# A nanobody against the enterocin immunity protein of Lactobacillus helveticus

Target sequence: MYQEDKNDLKIWLLNNITDLLVDKNTKPEERKVLLNAKHQLETGESANYVCNLIRVGLDPLSWQSKLSKGVTKFHYEIANGARPVSHQGGHLAVQLWA

Starting nanobody, the binder: QVKLEESGGGLVQAGRSLRLSCAASEHLSRFAAMGWFRQAPGKERESVAVIIDFIDLISYADSVKGRFTISRDNAKKTLYLQMNSLKPEDTAVYYCAAYQRGNYGELSWGQGTQVTVSS

Computed backbone of the complex, before any changes:
Amino acid sequence: MYQEDKNDLKIWLLNNITDLLVDKNTKPEERKVLLNAKHQLETGESANYVCNLIRVGLDPLSWQSKLSKGVTKFHYEIANGARPVSHQGGHLAVQLWA
Amino acid sequence: QVKLEESGGGLVQAGRSLRLSCAASEHLSRFAAMGWFRQAPGKERESVAVIIDFIDLISYADSVKGRFTISRDNAKKTLYLQMNSLKPEDTAVYYCAAYQRGNYGELSWGQGTQVTVSS
Repeated sequence: MYQEDKNDLKIWLLNNITDLLVDKNTKPEERKVLLNAKHQLETGESANYVCNLIRVGLDPLSWQSKLSKGVTKFHYEIANGARPVSHQGGHLAVQLWA
Repeated sequence: QVKLEESGGGLVQAGRSLRLSCAASEHLSRFAAMGWFRQAPGKERESVAVIIDFIDLISYADSVKGRFTISRDNAKKTLYLQMNSLKPEDTAVYYCAAYQRGNYGELSWGQGTQVTVSS
């Protein structure tokens, strides 16, 4: 992953996490995962590592049908290897890889 | 390479209890999350109980909440599932699974242990 791509992924992650944390439908267990992820990014952890933390935290909740609609979309994008390809509408667009 | 080995399965009457063990080849601090899954014949594998260690969260499937308890013993490198008030619908192969810390991506799985609950 290029250094520029890593910065774009970090921005994409922070934008999504911030949006979900203000979403009233985000559940308490989901908030624990998202807050931990936000903290790790803000203290300098790599975006790729944080993607793995989010997946590991949300996978069990997904298997138990406990994810909210917004977090389900975010989880799907992370689980399928989302990466930014451009900035659109103030948020990074993502491309799912094969 | 983490290795996970389940034990404690067997045939048990409905209403009784059973405790499953999952022995790990590594110290449990090496895992970001760990848990129990089950698969009945002809059905998809389902999550039963999980510990998400890095956020101090334990989560149970609704079907087992209040009856099953997940726990661990770090000194023994062992994850447990205490199954109380067993029902015939709890009949399944039970699997232990874990995520290693860091950027490893995939669940590691045990071989499974059969639990059969007779009415």

The site was largely helical, running from the target's Glu29, Lys32 and Asn36 across Leu53 to Pro60 and on to Trp63, Gln64 and Lys66. The binder met it with CDR2, CDR3 and several framework residues. Numbering is sequential along each chain and follows no antibody scheme. All structures and binding outcomes here were computed, not measured. Each trial was compared with the working design, the best one up to that point.

## The CDR3 and CDR2 loops

Trial 1 put alanine in place of Gly102, in the binder's CDR3. Predicted effect on affinity: essentially none. Neither residue touched the target consistently, so the added methyl group apparently had little to gain. Glycine stayed.

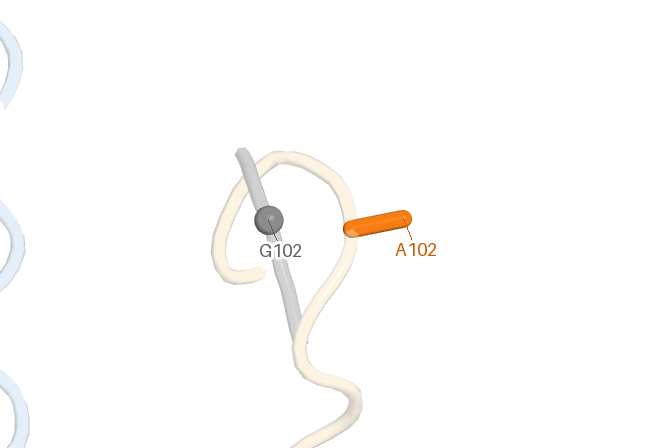
Alanine in place of Gly102, overlaid on the new pose, with the old residue gray and the new orange; target residues, blue in other close-ups, are too distant to appear. Here and below, any dashes link polar atoms that lie close in one sampled model; the text follows the consensus of the predictions, so the two can differ.

Trial 2 put aspartate in place of CDR3's Tyr99. This form of the binder was predicted to grip less tightly. Tyrosine had rested against the target's Val56, Asp59 and Trp63 and hydrogen-bonded to Asp59. The variant had no reliable pose, but losing the ring and bringing a negative charge near Asp59 were plausible costs.

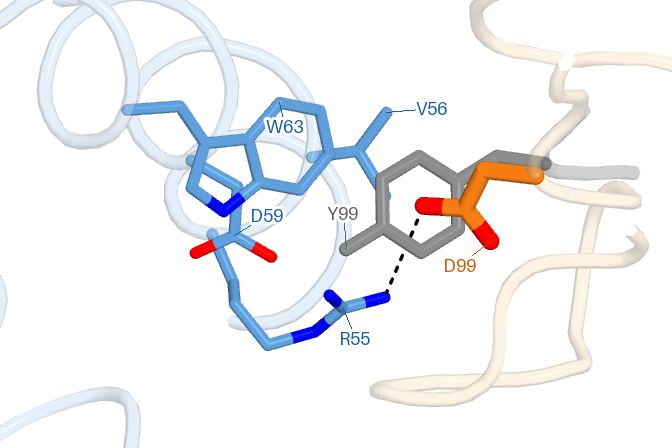
Aspartate in place of Tyr99, with the target's Arg55, Val56, Asp59 and Trp63.

In trial 3, asparagine in place of CDR2's Asp56 left predicted binding about the same. Aspartate had only grazed the target's Lys32, and asparagine made no lasting contact, suggesting that the charge mattered little. Aspartate stayed.

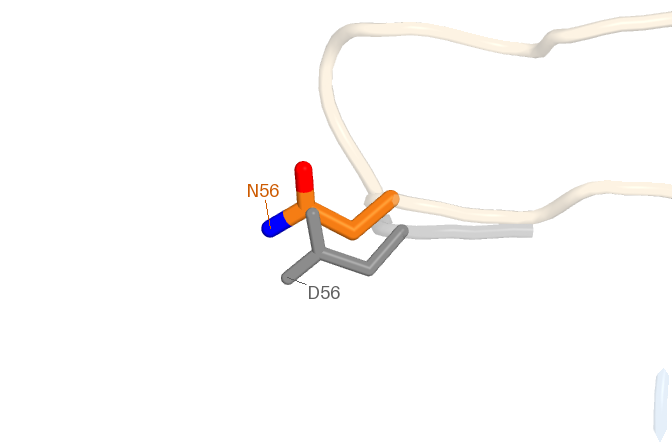
Asparagine in place of Asp56, with no target residue near enough to draw.

Trial 4 put threonine in place of CDR3's Gly105. The expected effect on affinity was beneficial. Glycine's backbone had hydrogen-bonded to the target's Arg55, whereas threonine only brushed that residue, so the contacts did not explain the gain. A branched side chain may have steadied the loop. Thr105 entered the working design.

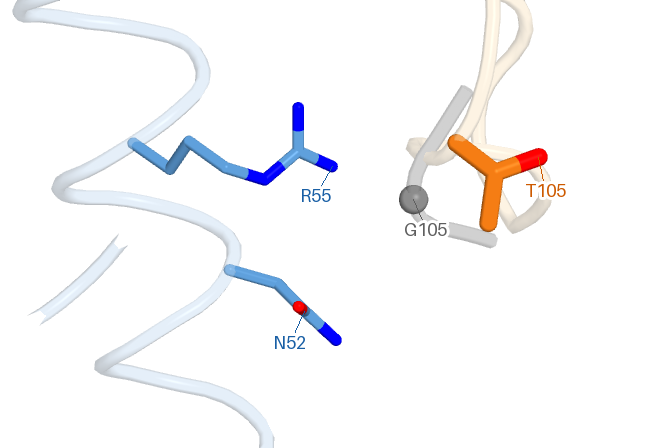
Threonine in place of Gly105, with the target's Asn52 and Arg55.

## Facing the target from Arg55 to Trp63

Trial 5 put arginine in place of CDR2's Ile52. The modelled grip was far weaker. Isoleucine had lain against the target's Gly57 and Pro60, a surface offering little to a charged group. No dependable pose emerged for the variant; arginine was probably too long and polar for that space.

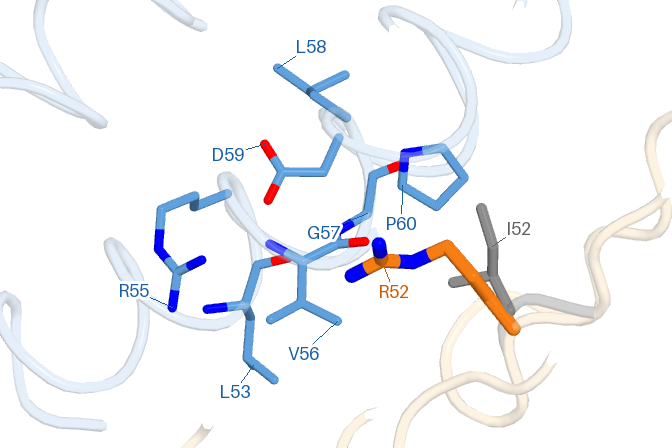
Arginine in place of Ile52, overlaid on the earlier pose, with the target's Leu53 and Arg55 through Pro60.

In trial 6, lysine in place of the binder's Tyr99 weakened predicted binding. In the working design, tyrosine hydrogen-bonded to the target's Arg55 and Asp59 and leaned on Val56 and Trp63. Lysine might have paired with Asp59, but instead lay against the target's Leu96 and Trp97, outside the original site. The binder's Tyr104 also lost its hold on Arg55 and Val56. New CDR2 contacts with the target's Lys32 and Asn36 apparently did not compensate.

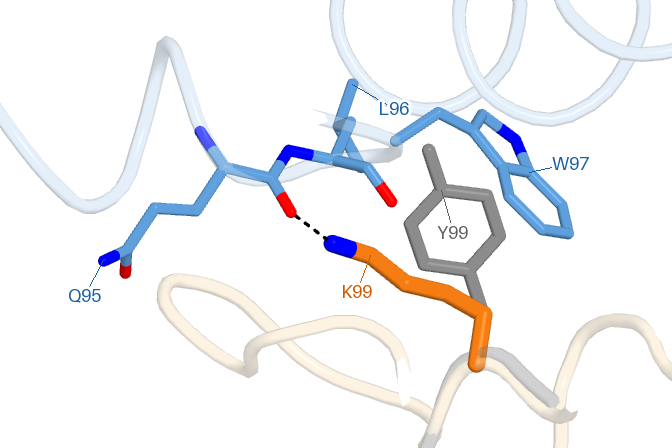
Lysine in place of Tyr99, overlaid on the new pose, with the target's Gln95, Leu96 and Trp97.

Trial 7 put glycine in place of CDR1's Ala33. Computed effect on affinity: detrimental. Alanine's light touch on the target's Val56 disappeared, as did the binder's Ile52 contact with Gly57 and Tyr99 bond to Arg55, although CDR2 gained contacts with Lys32 and Asn36. The methyl group may have helped position its neighbors.

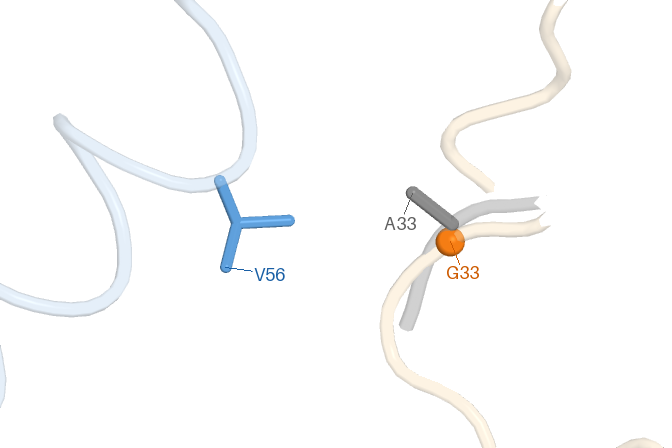
Glycine in place of Ala33, with the target's Val56.

Trial 8 put phenylalanine in place of the binder's Tyr99. This form was predicted to hold the target less tightly. Without the hydroxyl, the bonds to the target's Arg55 and Asp59 vanished and the ring merely skimmed Val56. The pose shifted, losing contacts with the target's Asn52, Pro60 and Gln64 while gaining one with Asn36. Taken with aspartate and lysine, this suggested that the position needed ring and hydroxyl together.

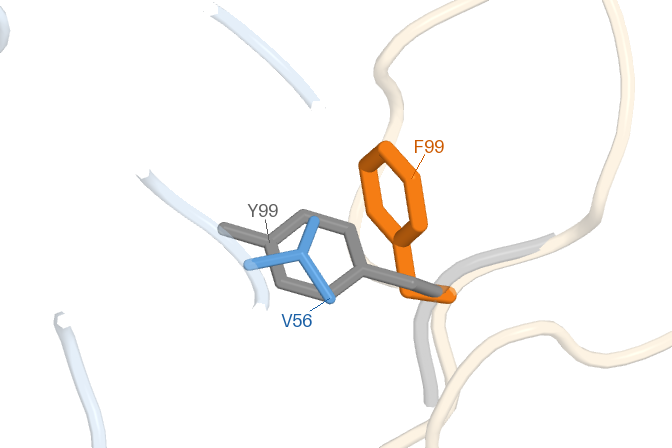
Phenylalanine in place of Tyr99, overlaid on the new pose, with the target's Val56.

In trial 9, tyrosine in place of the binder's Thr105 had no clear effect on predicted binding. Both only brushed the target's Arg55. Since such different shapes did about equally well, the advantage over glycine may have come from simply having a side chain to restrain the backbone. Threonine stayed.

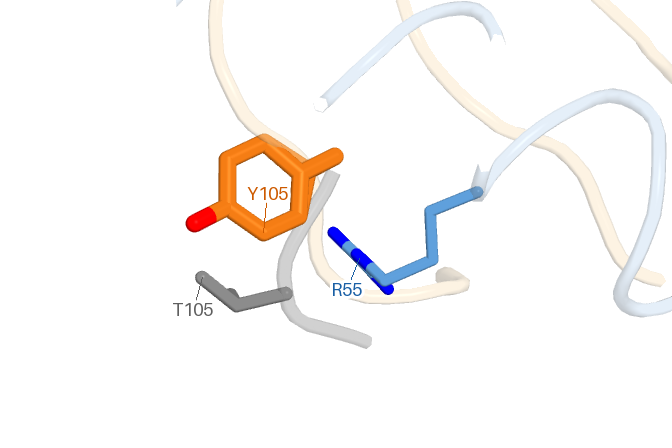
Tyrosine in place of Thr105, with the target's Arg55.

## The Leu53 patch, Val56 and Trp63

Trial 10 put tyrosine in place of CDR2's Phe54. The predicted effect on affinity was favorable. Phenylalanine had contacted the target's Leu53 and Val56. Tyrosine sat against Asn36, Leu53 and Gly57 and hydrogen-bonded to the backbone of Leu53. The hydroxyl probably anchored the ring by giving it a polar partner. Tyr54 joined Thr105 in the working design.

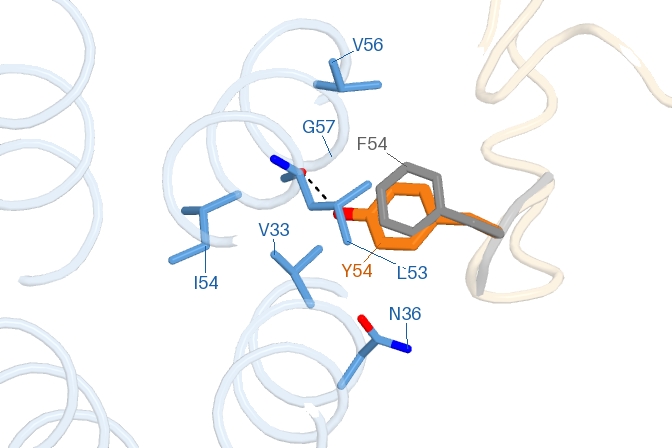
Tyrosine in place of Phe54, with the target's Val33, Asn36, Leu53, Ile54, Val56 and Gly57.

Trial 11 put phenylalanine in place of CDR3's Leu107. This binder was expected to grip far less tightly. Leucine had rested on the target's Trp63, but phenylalanine met Leu96 and Trp97, and the binder's Trp109 also reached Leu96. The binder's Tyr99 and Tyr104 both lost their bonds to Arg55. The larger, rigid ring perhaps could not fit beside Trp63 in the original arrangement.

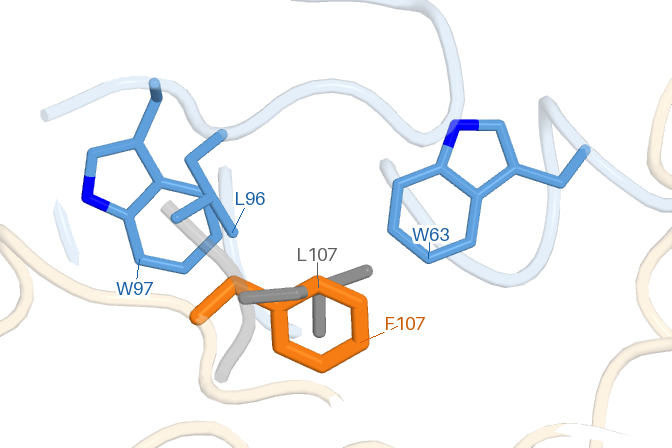
Phenylalanine in place of Leu107, overlaid on the new pose, with the target's Trp63, Leu96 and Trp97.

In trial 12, valine in place of the binder's Tyr54 greatly weakened predicted binding. Valine touched only the target's Leu53, giving up Asn36, Gly57 and the backbone hydrogen bond. The binder's Ile52 picked up Val56, but Tyr99 lost its Arg55 bond and Tyr104 left Leu53. Valine seemed too short to span the patch.

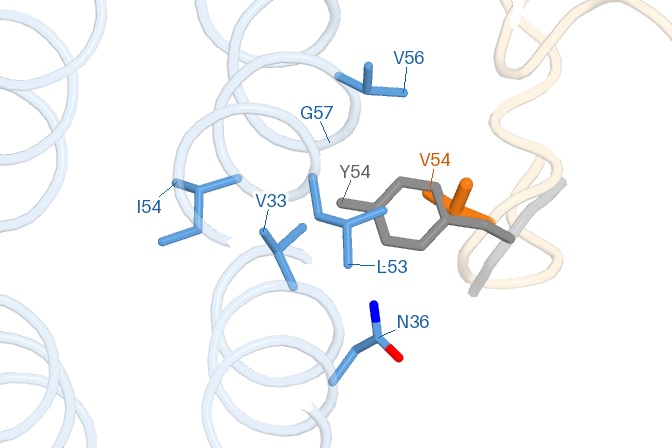
Valine in place of Tyr54, with the target's Val33, Asn36, Leu53, Ile54, Val56 and Gly57.

Trial 13 again put glycine in place of the binder's Ala33, now with Tyr54 present. Expected effect on affinity: detrimental. The touch on the target's Val56, the Ile52 contact with Gly57 and the Tyr99 bond to Arg55 were lost once more, supporting a structural role for alanine.

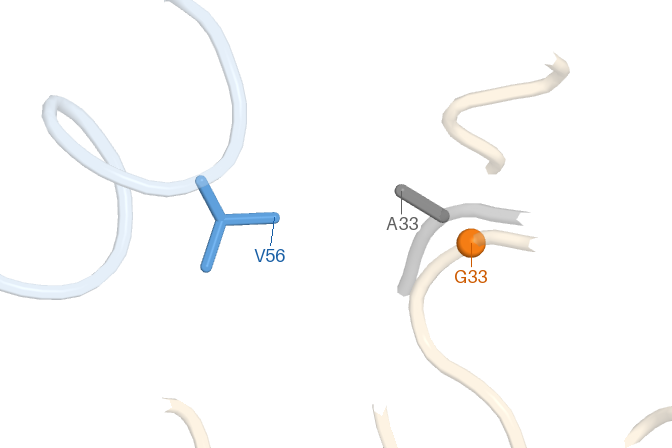
Glycine in place of Ala33 in the Tyr54 design, with the target's Val56.

Trial 14 put isoleucine in place of the binder's Tyr54. The computed grip was weaker. Isoleucine reached the target's Leu53 and Val56, but missed Asn36 and Gly57 and had no hydroxyl to offer. Its smaller penalty than valine's suggested that nonpolar bulk helped, without replacing the hydrogen bond.

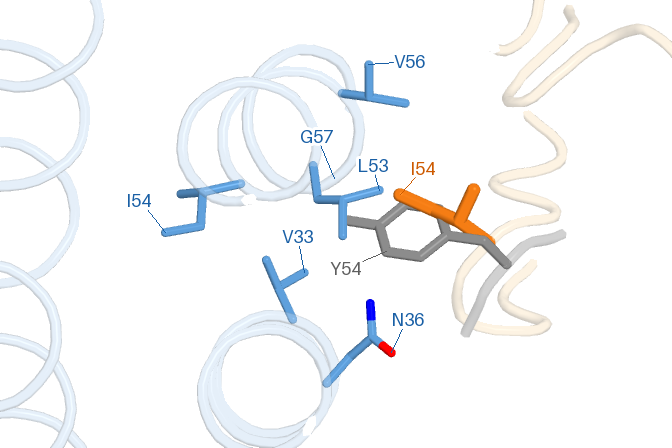
Isoleucine in place of Tyr54, with the target's Val33, Asn36, Leu53, Ile54, Val56 and Gly57.

## The Asn52 and Glu29 edges

In trial 15, histidine in place of CDR3's Tyr104 weakened predicted binding. Tyrosine had covered the target's Asn52, Leu53 and Val56, with its backbone bonded to Arg55. Histidine only grazed Asn52, and the binder's Tyr99 lost its Arg55 bond too, though CDR2 gained contacts with Val56 and Glu29. The smaller, more polar ring probably suited this partly nonpolar surface less well.

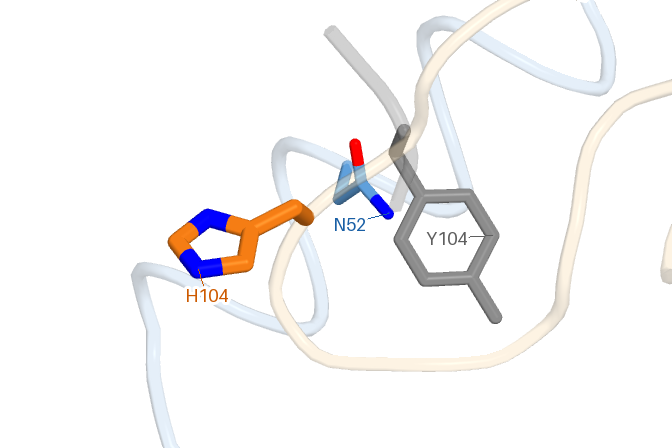
Histidine in place of Tyr104, overlaid on the new pose, with the target's Asn52.

Trial 16 put valine in place of CDR2's Leu57. Predicted effect on affinity: beneficial. Both residues lay against the target's Glu29 and Lys32, while the binder's Ser47 stopped packing against Gln64 and Tyr104 left Leu53. These contacts did not account for the improvement, though a shorter side chain may have sat more easily at this charged edge. Val57 was kept.

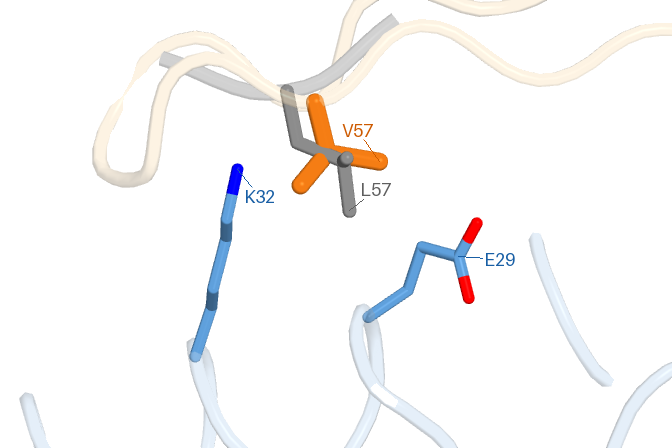
Valine in place of Leu57, with the target's Glu29 and Lys32.

## The whole interface

The best design carried Tyr54, Val57 and Thr105. It was predicted to bind far better than the starting nanobody, with a confidently modelled interface.

Final sequence: QVKLEESGGGLVQAGRSLRLSCAASEHLSRFAAMGWFRQAPGKERESVAVIIDYIDVISYADSVKGRFTISRDNAKKTLYLQMNSLKPEDTAVYYCAAYQRGNYTELSWGQGTQVTVSS

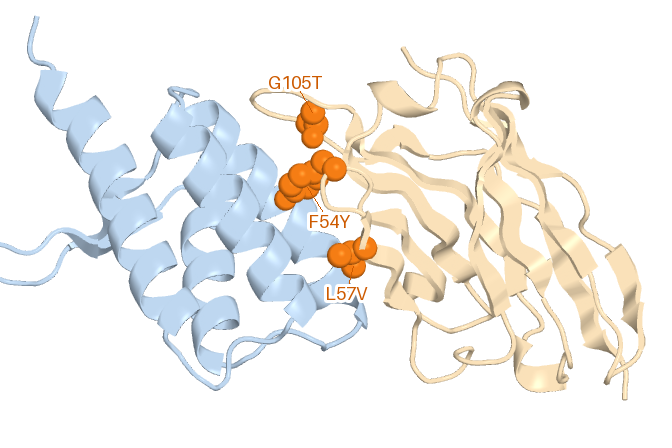
The final complex, with the target pale blue, the binder pale orange and the changed side chains as orange spheres.

In this model, the binder's Gly102 and Thr105 backbones bonded to the target's Asn52 and Arg55, respectively. The binder's Ser47, Ser59 and Tyr60 supplied hydrogen bonds around Gln64 and Lys66, although those positions were never varied.

The predictions favored two tyrosines on the binder, each combining ring packing with hydrogen bonding: Tyr54 at the target's Leu53, and Tyr99 at Arg55, Val56, Asp59 and Trp63. They also favored nonpolar side chains of moderate size, with Ile52 over the target's Gly57 and Pro60 and Leu107 against Trp63. Elsewhere on the binder, they preferred valine to leucine at 57, alanine to glycine at 33, and threonine or tyrosine to glycine at 105. Tyrosine did better than histidine at 104, although it made no steady contact in the final model. The changes to avoid were charged residues at 52 or 99, phenylalanine at 99 or 107, and short aliphatic side chains at 54.